Researcher: The target is a bacterial EthD family reductase: MIKVTVFYGNEEGKSFNMDYYVNTHMPLVQERLTPFGMRYYNVEQGISDTDPNAPPMYVAVGYLLFNDVDGVHEGFKTHGRELVGDVKNFTDIEPKFLISELVA

The starting binder is a nanobody, numbered sequentially rather than by an antibody scheme: DVQLVESGGGLVQAGGSLGLSCAASGTSYRILAMGWYRQAPGKQREMVATSTNYGNKIYADSAKGRFTISRDNAKNTVYLQMNSLKPEDTAVYYCNYFIEYTPHRFEDYWGQGTQVTVSS

Modelled complex:
Amino acid sequence: MIKVTVFYGNEEGKSFNMDYYVNTHMPLVQERLTPFGMRYYNVEQGISDTDPNAPPMYVAVGYLLFNDVDGVHEGFKTHGRELVGDVKNFTDIEPKFLISELVA
Amino acid sequence: DVQLVESGGGLVQAGGSLGLSCAASGTSYRILAMGWYRQAPGKQREMVATSTNYGNKIYADSAKGRFTISRDNAKNTVYLQMNSLKPEDTAVYYCNYFIEYTPHRFEDYWGQGTQVTVSS
């Protein structure tokens, strides 16, 4: 299984609309990418650093679960413009991406 | 172990309707998705419809507007209502359950398939 992790950094002066992300963006991502082998997604809201009084490094983290890496690349090749283009509708934070293999 | 029991296939004339069902038994695992796939002779198995535990319903383009997926979480049962059937819908239909059996460990379970035949 392959994981795509999307990080939204905690940046001063920037905003993140979690309701849109959970209720509109991520459902759209799944609708577009399921034909390419996307199986599941999850969304996390940043709470803190390991110091509970320090703000989190990320305000939100999403992850996508795929059958294989080829599906990730073909899915983003086909729908990436639309899906990345939707980011402006819920945040002005530049997302960071990691594509990884589940090993444990 | 998960056991999947499919029903509802058969022979139908073009323009007709069929309802498929698939019940899972013997699982305490978290079911992340329930879905329907099909395989016609000489073709690869393709996704038809998927229902997630978030309530998302995903359809292949060939199924949109004609097929409806639903699920009953209390019975661990997934349904596929197929309307306006065409001869090209003729295939073996398989149910699929996508399971998380331990944290971050995932597995697919497949039914044995049910034949759907649409005559012209």
């Amino acid at each position: 299984m392959i994981k795509v992790t999307v990080f939204y950094g905690n940046e001063e002066g920037k905003s993140f609309n979690m309701d849109y992300y959970v209720n509109t963006h991520m459902p759209l991502v799944q609708e577009r990418l399921t034909p390419f082998g996307m199986r599941y997604y999850n969304v996390e809201q940043g709470i803190s650093d390991t110091d509970p009084n320090a703000p989190p490094m990320y305000v939100a983290v999403g992850y996508l679960l795929f059958n294989d890496v080829d599906g990730v690349h073909e899915g983003f090749k086909t729908h990436g413009r639309e899906l990345v283009g939707d980011v402006k509708n819920f945040t002005d934070i530049e997302p960071k991406f990691l594509i990884s293999e589940l090993v444990a | 172990d998960v056991q999947l029991v499919e029903s509802g296939g058969g022979l139908v004339q073009a323009g007709g309707s069929l309802g498929l069902s698939c019940a899972a038994s013997g699982t305490s695992y978290r079911i992340l998705a329930m879905g329907w796939y099909r395989q016609a002779p000489g073709k690869q198995r393709e996704m038809v419809a998927t229902s997630t535990n978030y309530g998302n319903k995903i359809y292949a383009d060939s199924a949109k507007g004609r097929f409806t997926i639903s699920r009953d979480n209390a019975k661990n049962t997934v349904y596929l209502q197929m309307n306006s059937l065409k001869p090209e819908d003729t295939a073996v239909y398989y149910c699929n359950y996508f399971i998380e059996y331990t944290p971050h460990r995932f597995e697919d379970y497949w039914g044995q398939g049910t034949q759907v035949t649409v005559s012209s």

How does it sit?

Modeller: Every structure and outcome here is a computer prediction, with nothing measured experimentally. The binder's Arg30 and Leu32 in CDR1 and Tyr54 in CDR2 gather around target Tyr40, on a strand. Its Asn56 and Ile58, also in CDR2, lie against the target helix spanning Pro27 to Thr34. In CDR3, Phe98 and Phe106 cover target Leu65, while Asp108 forms a salt bridge with target Arg39.

Researcher: What does a mutant with Leu32Phe and Phe106Ile do?

Modeller: It scores far below the start, which remains the running best. Leu32 originally rests on target Tyr40, and Phe106 on target Leu65 and Leu102. The mutant cannot be placed reliably, so I can't describe new contacts or blame either swap.

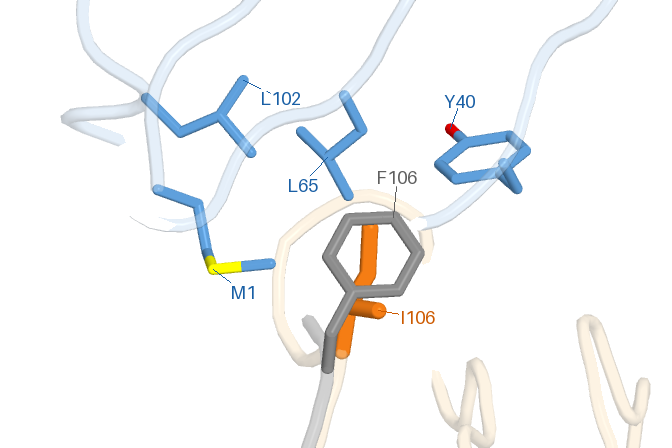
Phe106Ile near target Leu65 and Leu102, with the old side chain gray, the new one orange and target residues blue. Throughout, dashed lines are the polar contacts of just the one model drawn; only those that persist from model to model count as bonds in the text.

Researcher: And Phe98Tyr?

Modeller: The modelled interaction gets weaker, so Phe98 stays. Its ring lies against target Met1, Arg39 and Leu65, whereas the tyrosine version has no dependable placement. An added hydroxyl may be hard to accommodate among those largely greasy surfaces.

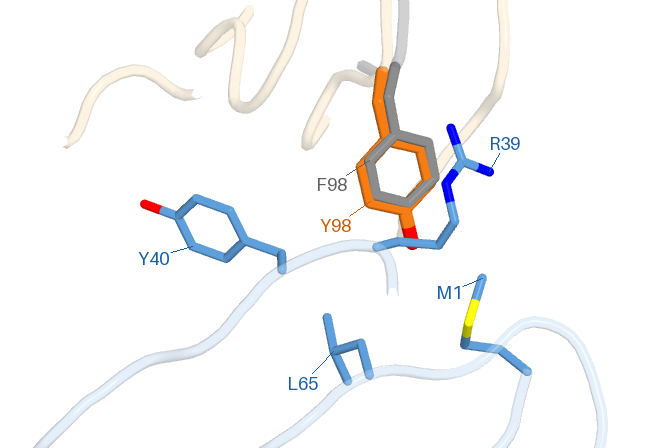
Phe98Tyr with target Met1, Arg39, Tyr40 and Leu65.

Researcher: What about Tyr54His?

Modeller: This mutant scores above the start and becomes the running best. Like tyrosine, histidine presses against target Tyr40 and Tyr41 and hydrogen-bonds to Tyr40 and the Tyr41 backbone. The bond to target Asn42 goes, as does Phe98's contact with target Leu65. However, the binder's Thr52 and Asn53 now reach Tyr40, Asn53 with a hydrogen bond. The smaller ring perhaps lets CDR2 settle closer.

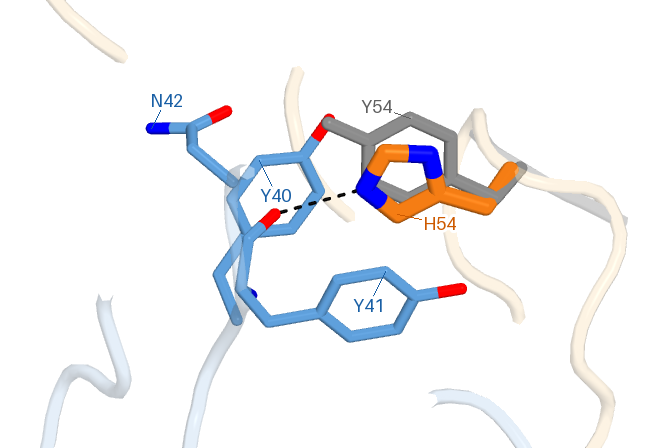
Tyr54His beside target Tyr40, Tyr41 and Asn42.

Researcher: How does Leu32Ile fare on that design?

Modeller: It scores below the running best and is dropped. Isoleucine still touches target Tyr40, but the binder's Thr52 and Asn53 lose their hold on that ring, and Thr52 meets target Gln30 instead. Branching next to the backbone may disturb how the two loops share Tyr40.

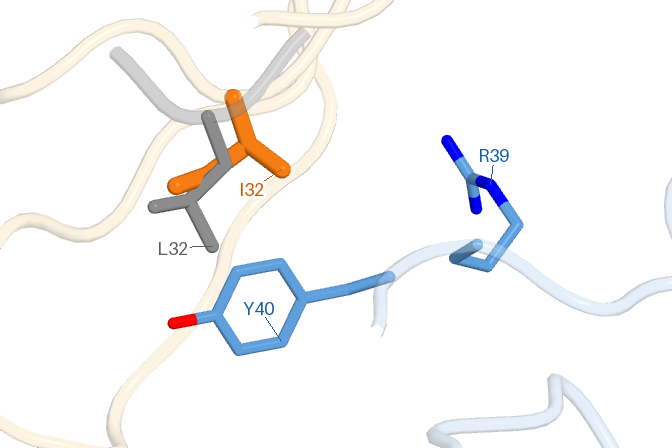
Leu32Ile near target Arg39 and Tyr40.

Researcher: Suppose Leu32Ile comes with Ile58Leu?

Modeller: The modelled interaction gets much weaker, and neither is kept. Thr52 and Asn53 again leave target Tyr40. Leu58 covers the same helix residues as isoleucine, target Gln30, Glu31 and Thr34. The drop exceeds that of Leu32Ile alone, suggesting leucine fits less well here, though the contacts don't show why.

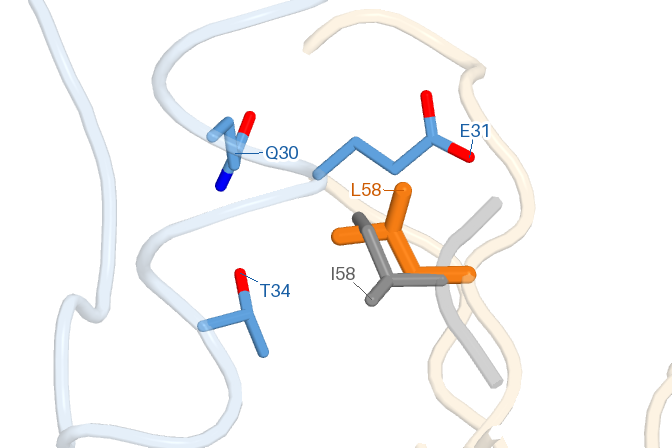
Ile58Leu against target Gln30, Glu31 and Thr34.

Researcher: What happens with Asn53Asp and Tyr101Lys?

Modeller: The pair scores above the running best, and both carry forward. Asp53 keeps asparagine's packing and hydrogen bond with target Tyr40, while position 101 in CDR3 has no lasting contact either way. Phe98 regains target Leu65, and Asn56 leaves target Pro27. A carboxylate may accept the hydrogen bond more strongly, but neither swap is isolated.

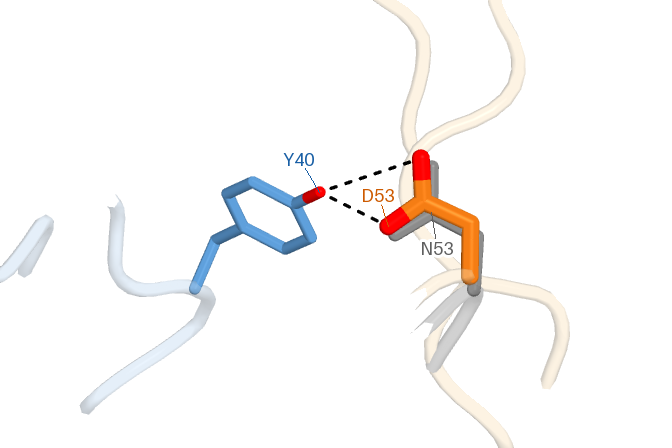
Asn53Asp beside target Tyr40.

Researcher: How about Asp53Glu, His54Arg, Ile58Val and Phe98Tyr together?

Modeller: That mutant falls far below the running best and is discarded. Glu53 and Arg54 preserve their predecessors' contacts, with Arg54 adding a bond to target Asn42, and Val58 adds target Pro35. But Tyr98 keeps only target Arg39, losing Met1 and Leu65, and the binder's Asn56 loses its bond to target Tyr41. Phe98Tyr is a suspect, given its earlier result, though any of the four could contribute.

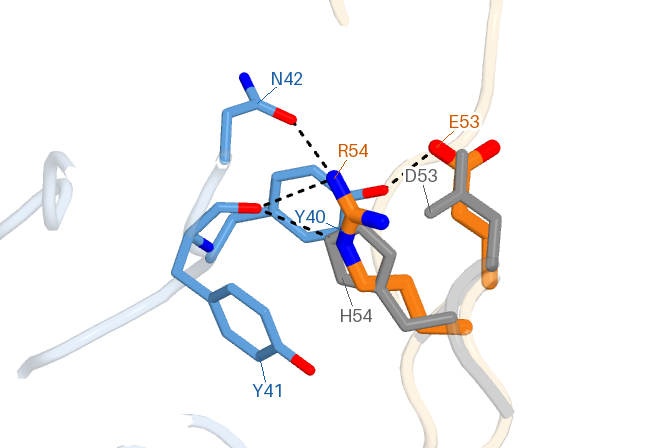
His54Arg and Asp53Glu along target Tyr40, Tyr41 and Asn42.

Researcher: And Leu32Tyr with Asp53Ile?

Modeller: Here the modelled interaction is far weaker, so the running best stands. Tyr32 still meets target Tyr40, but Ile53, which has no polar group, loses aspartate's contact with it. The binder's Arg30 and His54 lose their bonds to Tyr40 as well. Extra bulk, the missing carboxylate or both could unravel this cluster.

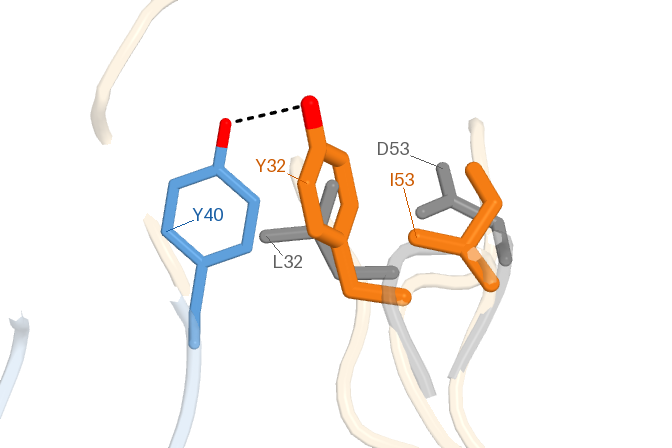
Leu32Tyr and Asp53Ile around target Tyr40.

Researcher: What does His54Met do?

Modeller: It weakens the modelled interaction, and histidine stays. Methionine still lies against target Tyr40 and Tyr41, but the hydrogen bonds to both disappear. Filling this space is apparently not enough without a polar group to pair with the strand.

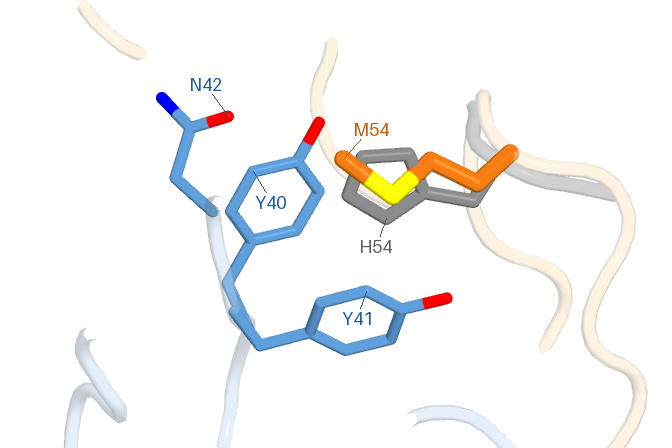
His54Met beside target Tyr40, Tyr41 and Asn42.

Researcher: What about His104Thr in CDR3?

Modeller: The modelled interaction gets stronger, making this the running best. Histidine only grazes target Lys3, Leu102 and Ala104. Threonine nestles against Ala104 and hydrogen-bonds to its backbone, so a short polar side chain may fit better at the target's chain end. Elsewhere, Asn56 regains target Pro27, while Asn96 loses its bond to target Arg39 and Phe106 leaves target Met1.

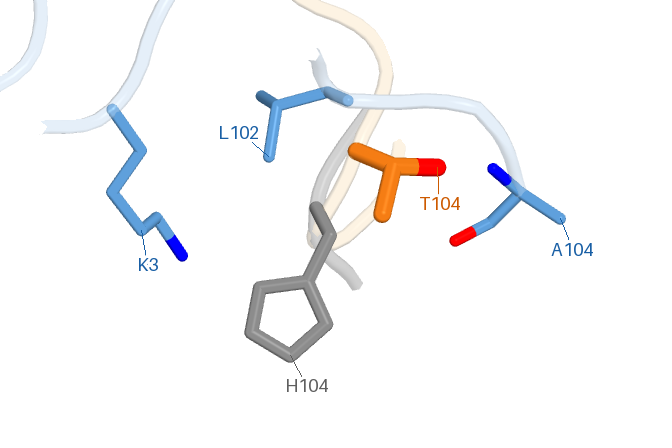
His104Thr near target Lys3, Leu102 and Ala104.

Researcher: And a mutant combining Arg30Tyr, Leu32Ile, Asp53Tyr and Asn96Trp?

Modeller: It scores well below the running best, a large drop, and none is retained. Beforehand, the first three positions all engage target Tyr40, and Asn96 brushes target Arg39. Afterwards, no trustworthy arrangement emerges. Three new aromatic side chains might crowd the strand, but their effects can't be separated.

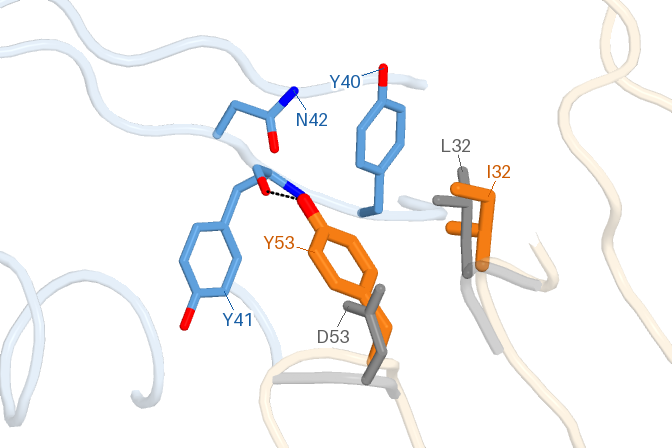
Asp53Tyr and Leu32Ile near target Tyr40, Tyr41 and Asn42.

Researcher: How do Ala33Val and Thr52Asn fare?

Modeller: They score about level with the running best and aren't adopted. In CDR1, Val33 skims target Arg39 and Tyr40, where alanine has no steady contact. Asn52, like threonine, only brushes target Gln30 and Tyr40, now with Tyr41 too. Such light touches presumably add little.

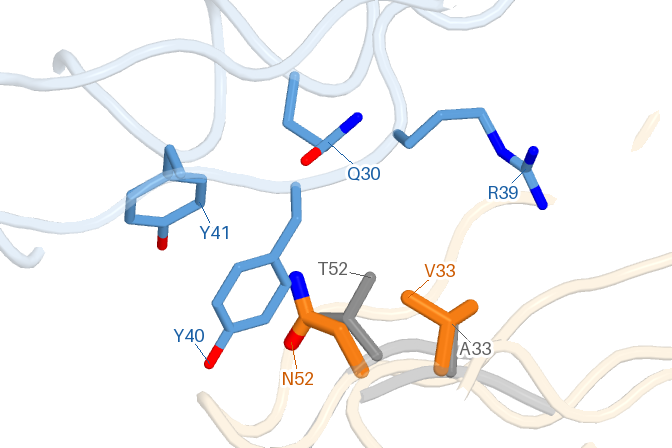
Thr52Asn and Ala33Val near target Gln30, Arg39, Tyr40 and Tyr41.

Researcher: What if Ala33Val and Thr52Asn are joined by Asn56Thr and Ile58Val?

Modeller: This mutant scores above the running best, and all four carry forward. Thr56 keeps asparagine's contact with target Pro27 and bond to target Tyr41, and adds packing on target Gln30. Val58 covers the same helix residues as isoleucine. Asn52 now sits properly against target Tyr40, while Val33 stays peripheral. Since the first pair alone changes little, the compact side chains at 56 and 58 may help seat CDR2, possibly in cooperation with that pair.

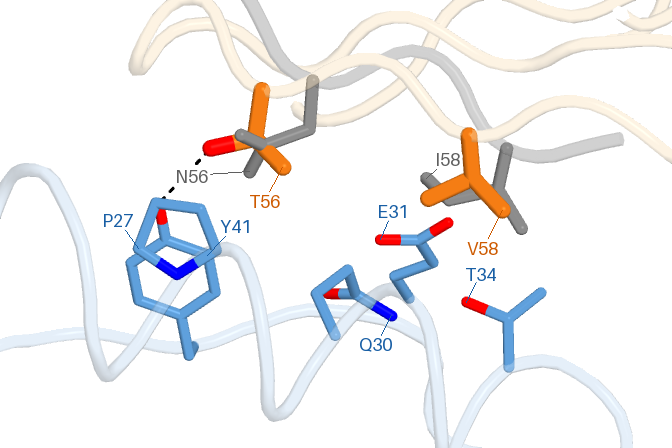
Ile58Val and Asn56Thr with target Pro27, Gln30, Glu31, Thr34 and Tyr41.

Researcher: And Thr104Ser?

Modeller: The modelled interaction is essentially unchanged, so threonine stays. In the running best it touches target Leu102 and Ala104, whereas serine touches only Ala104. The extra methyl group seems dispensable.

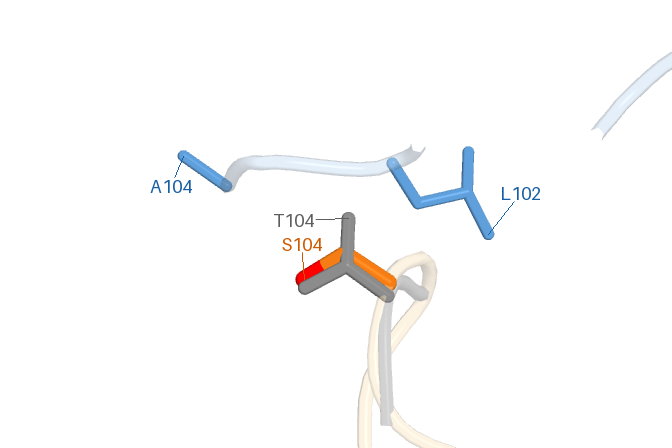
Thr104Ser beside target Leu102 and Ala104.

Researcher: What about Val58Leu with Asp108Tyr?

Modeller: The mutant scores far below the running best and is set aside. Leu58 retains valine's helix contacts, but Thr56 slips off target Gln30 and Phe98 off target Leu65. Tyr108 packs against target Arg39 and hydrogen-bonds to it, yet cannot replace aspartate's salt bridge. Either swap could be costly.

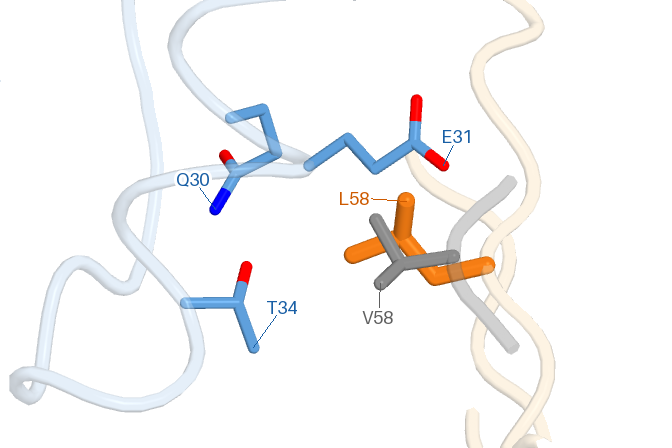
Val58Leu against target Gln30, Glu31 and Thr34.

Researcher: And Asp108Tyr alone?

Modeller: The modelled interaction again gets much weaker, so aspartate stays. Tyrosine leans on target Arg39 and bonds to target Asn67, and the binder's His54 and Asn96 each gain a hydrogen bond. These gains apparently cannot make up for the lost charge pairing with Arg39. This swap could therefore account for the previous result without Val58Leu.

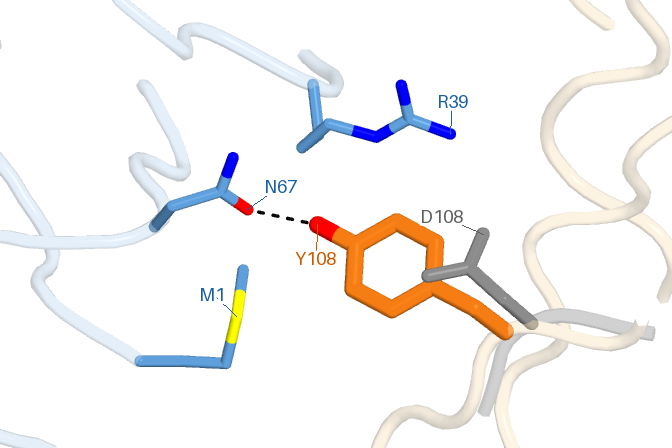
Asp108Tyr near target Met1, Arg39 and Asn67.

Researcher: Which design is best overall?

Modeller: The one carrying Ala33Val, Thr52Asn, Asn53Asp, Tyr54His, Asn56Thr, Ile58Val, Tyr101Lys and His104Thr. It scores far above the start, with a confidently predicted interface that includes a salt bridge from its framework Lys64 to target Glu31.

Its sequence is: DVQLVESGGGLVQAGGSLGLSCAASGTSYRILVMGWYRQAPGKQREMVATSNDHGTKVYADSAKGRFTISRDNAKNTVYLQMNSLKPEDTAVYYCNYFIEKTPTRFEDYWGQGTQVTVSS

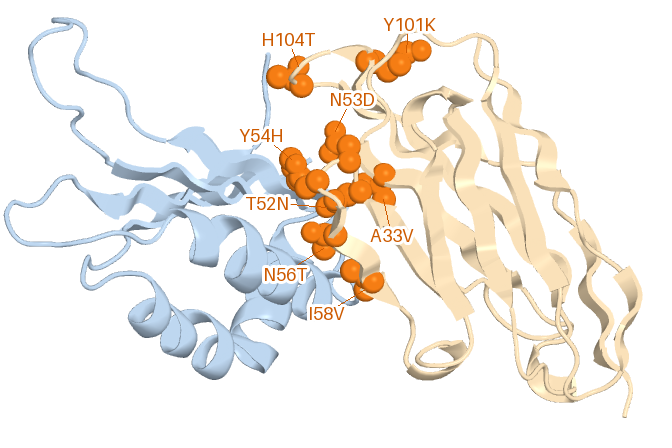
The whole final complex, with the target pale blue, the binder pale orange and side chains that differ from the start as orange spheres.

Researcher: What does this target want from a binder?

Modeller: The predictions favor surrounding target Tyr40 with leucine at binder position 32 and polar partners: Arg30, Asn52, Asp53 and His54, whose small ring also bonds to the target's Tyr41 backbone. Along the target helix, they favor compact Thr56 and Val58, supported as part of a combination. In CDR3, they favor a negative charge at 108 for target Arg39, phenylalanines at 98 and 106 over target Leu65, and threonine or serine at 104.

They argue against losing that charge, adding a hydroxyl at 98, giving up hydrogen bonding at 54 or putting isoleucine at 32. With less certainty, they also disfavor leucine at 58 and bulky replacements at 32 and 53 around target Tyr40.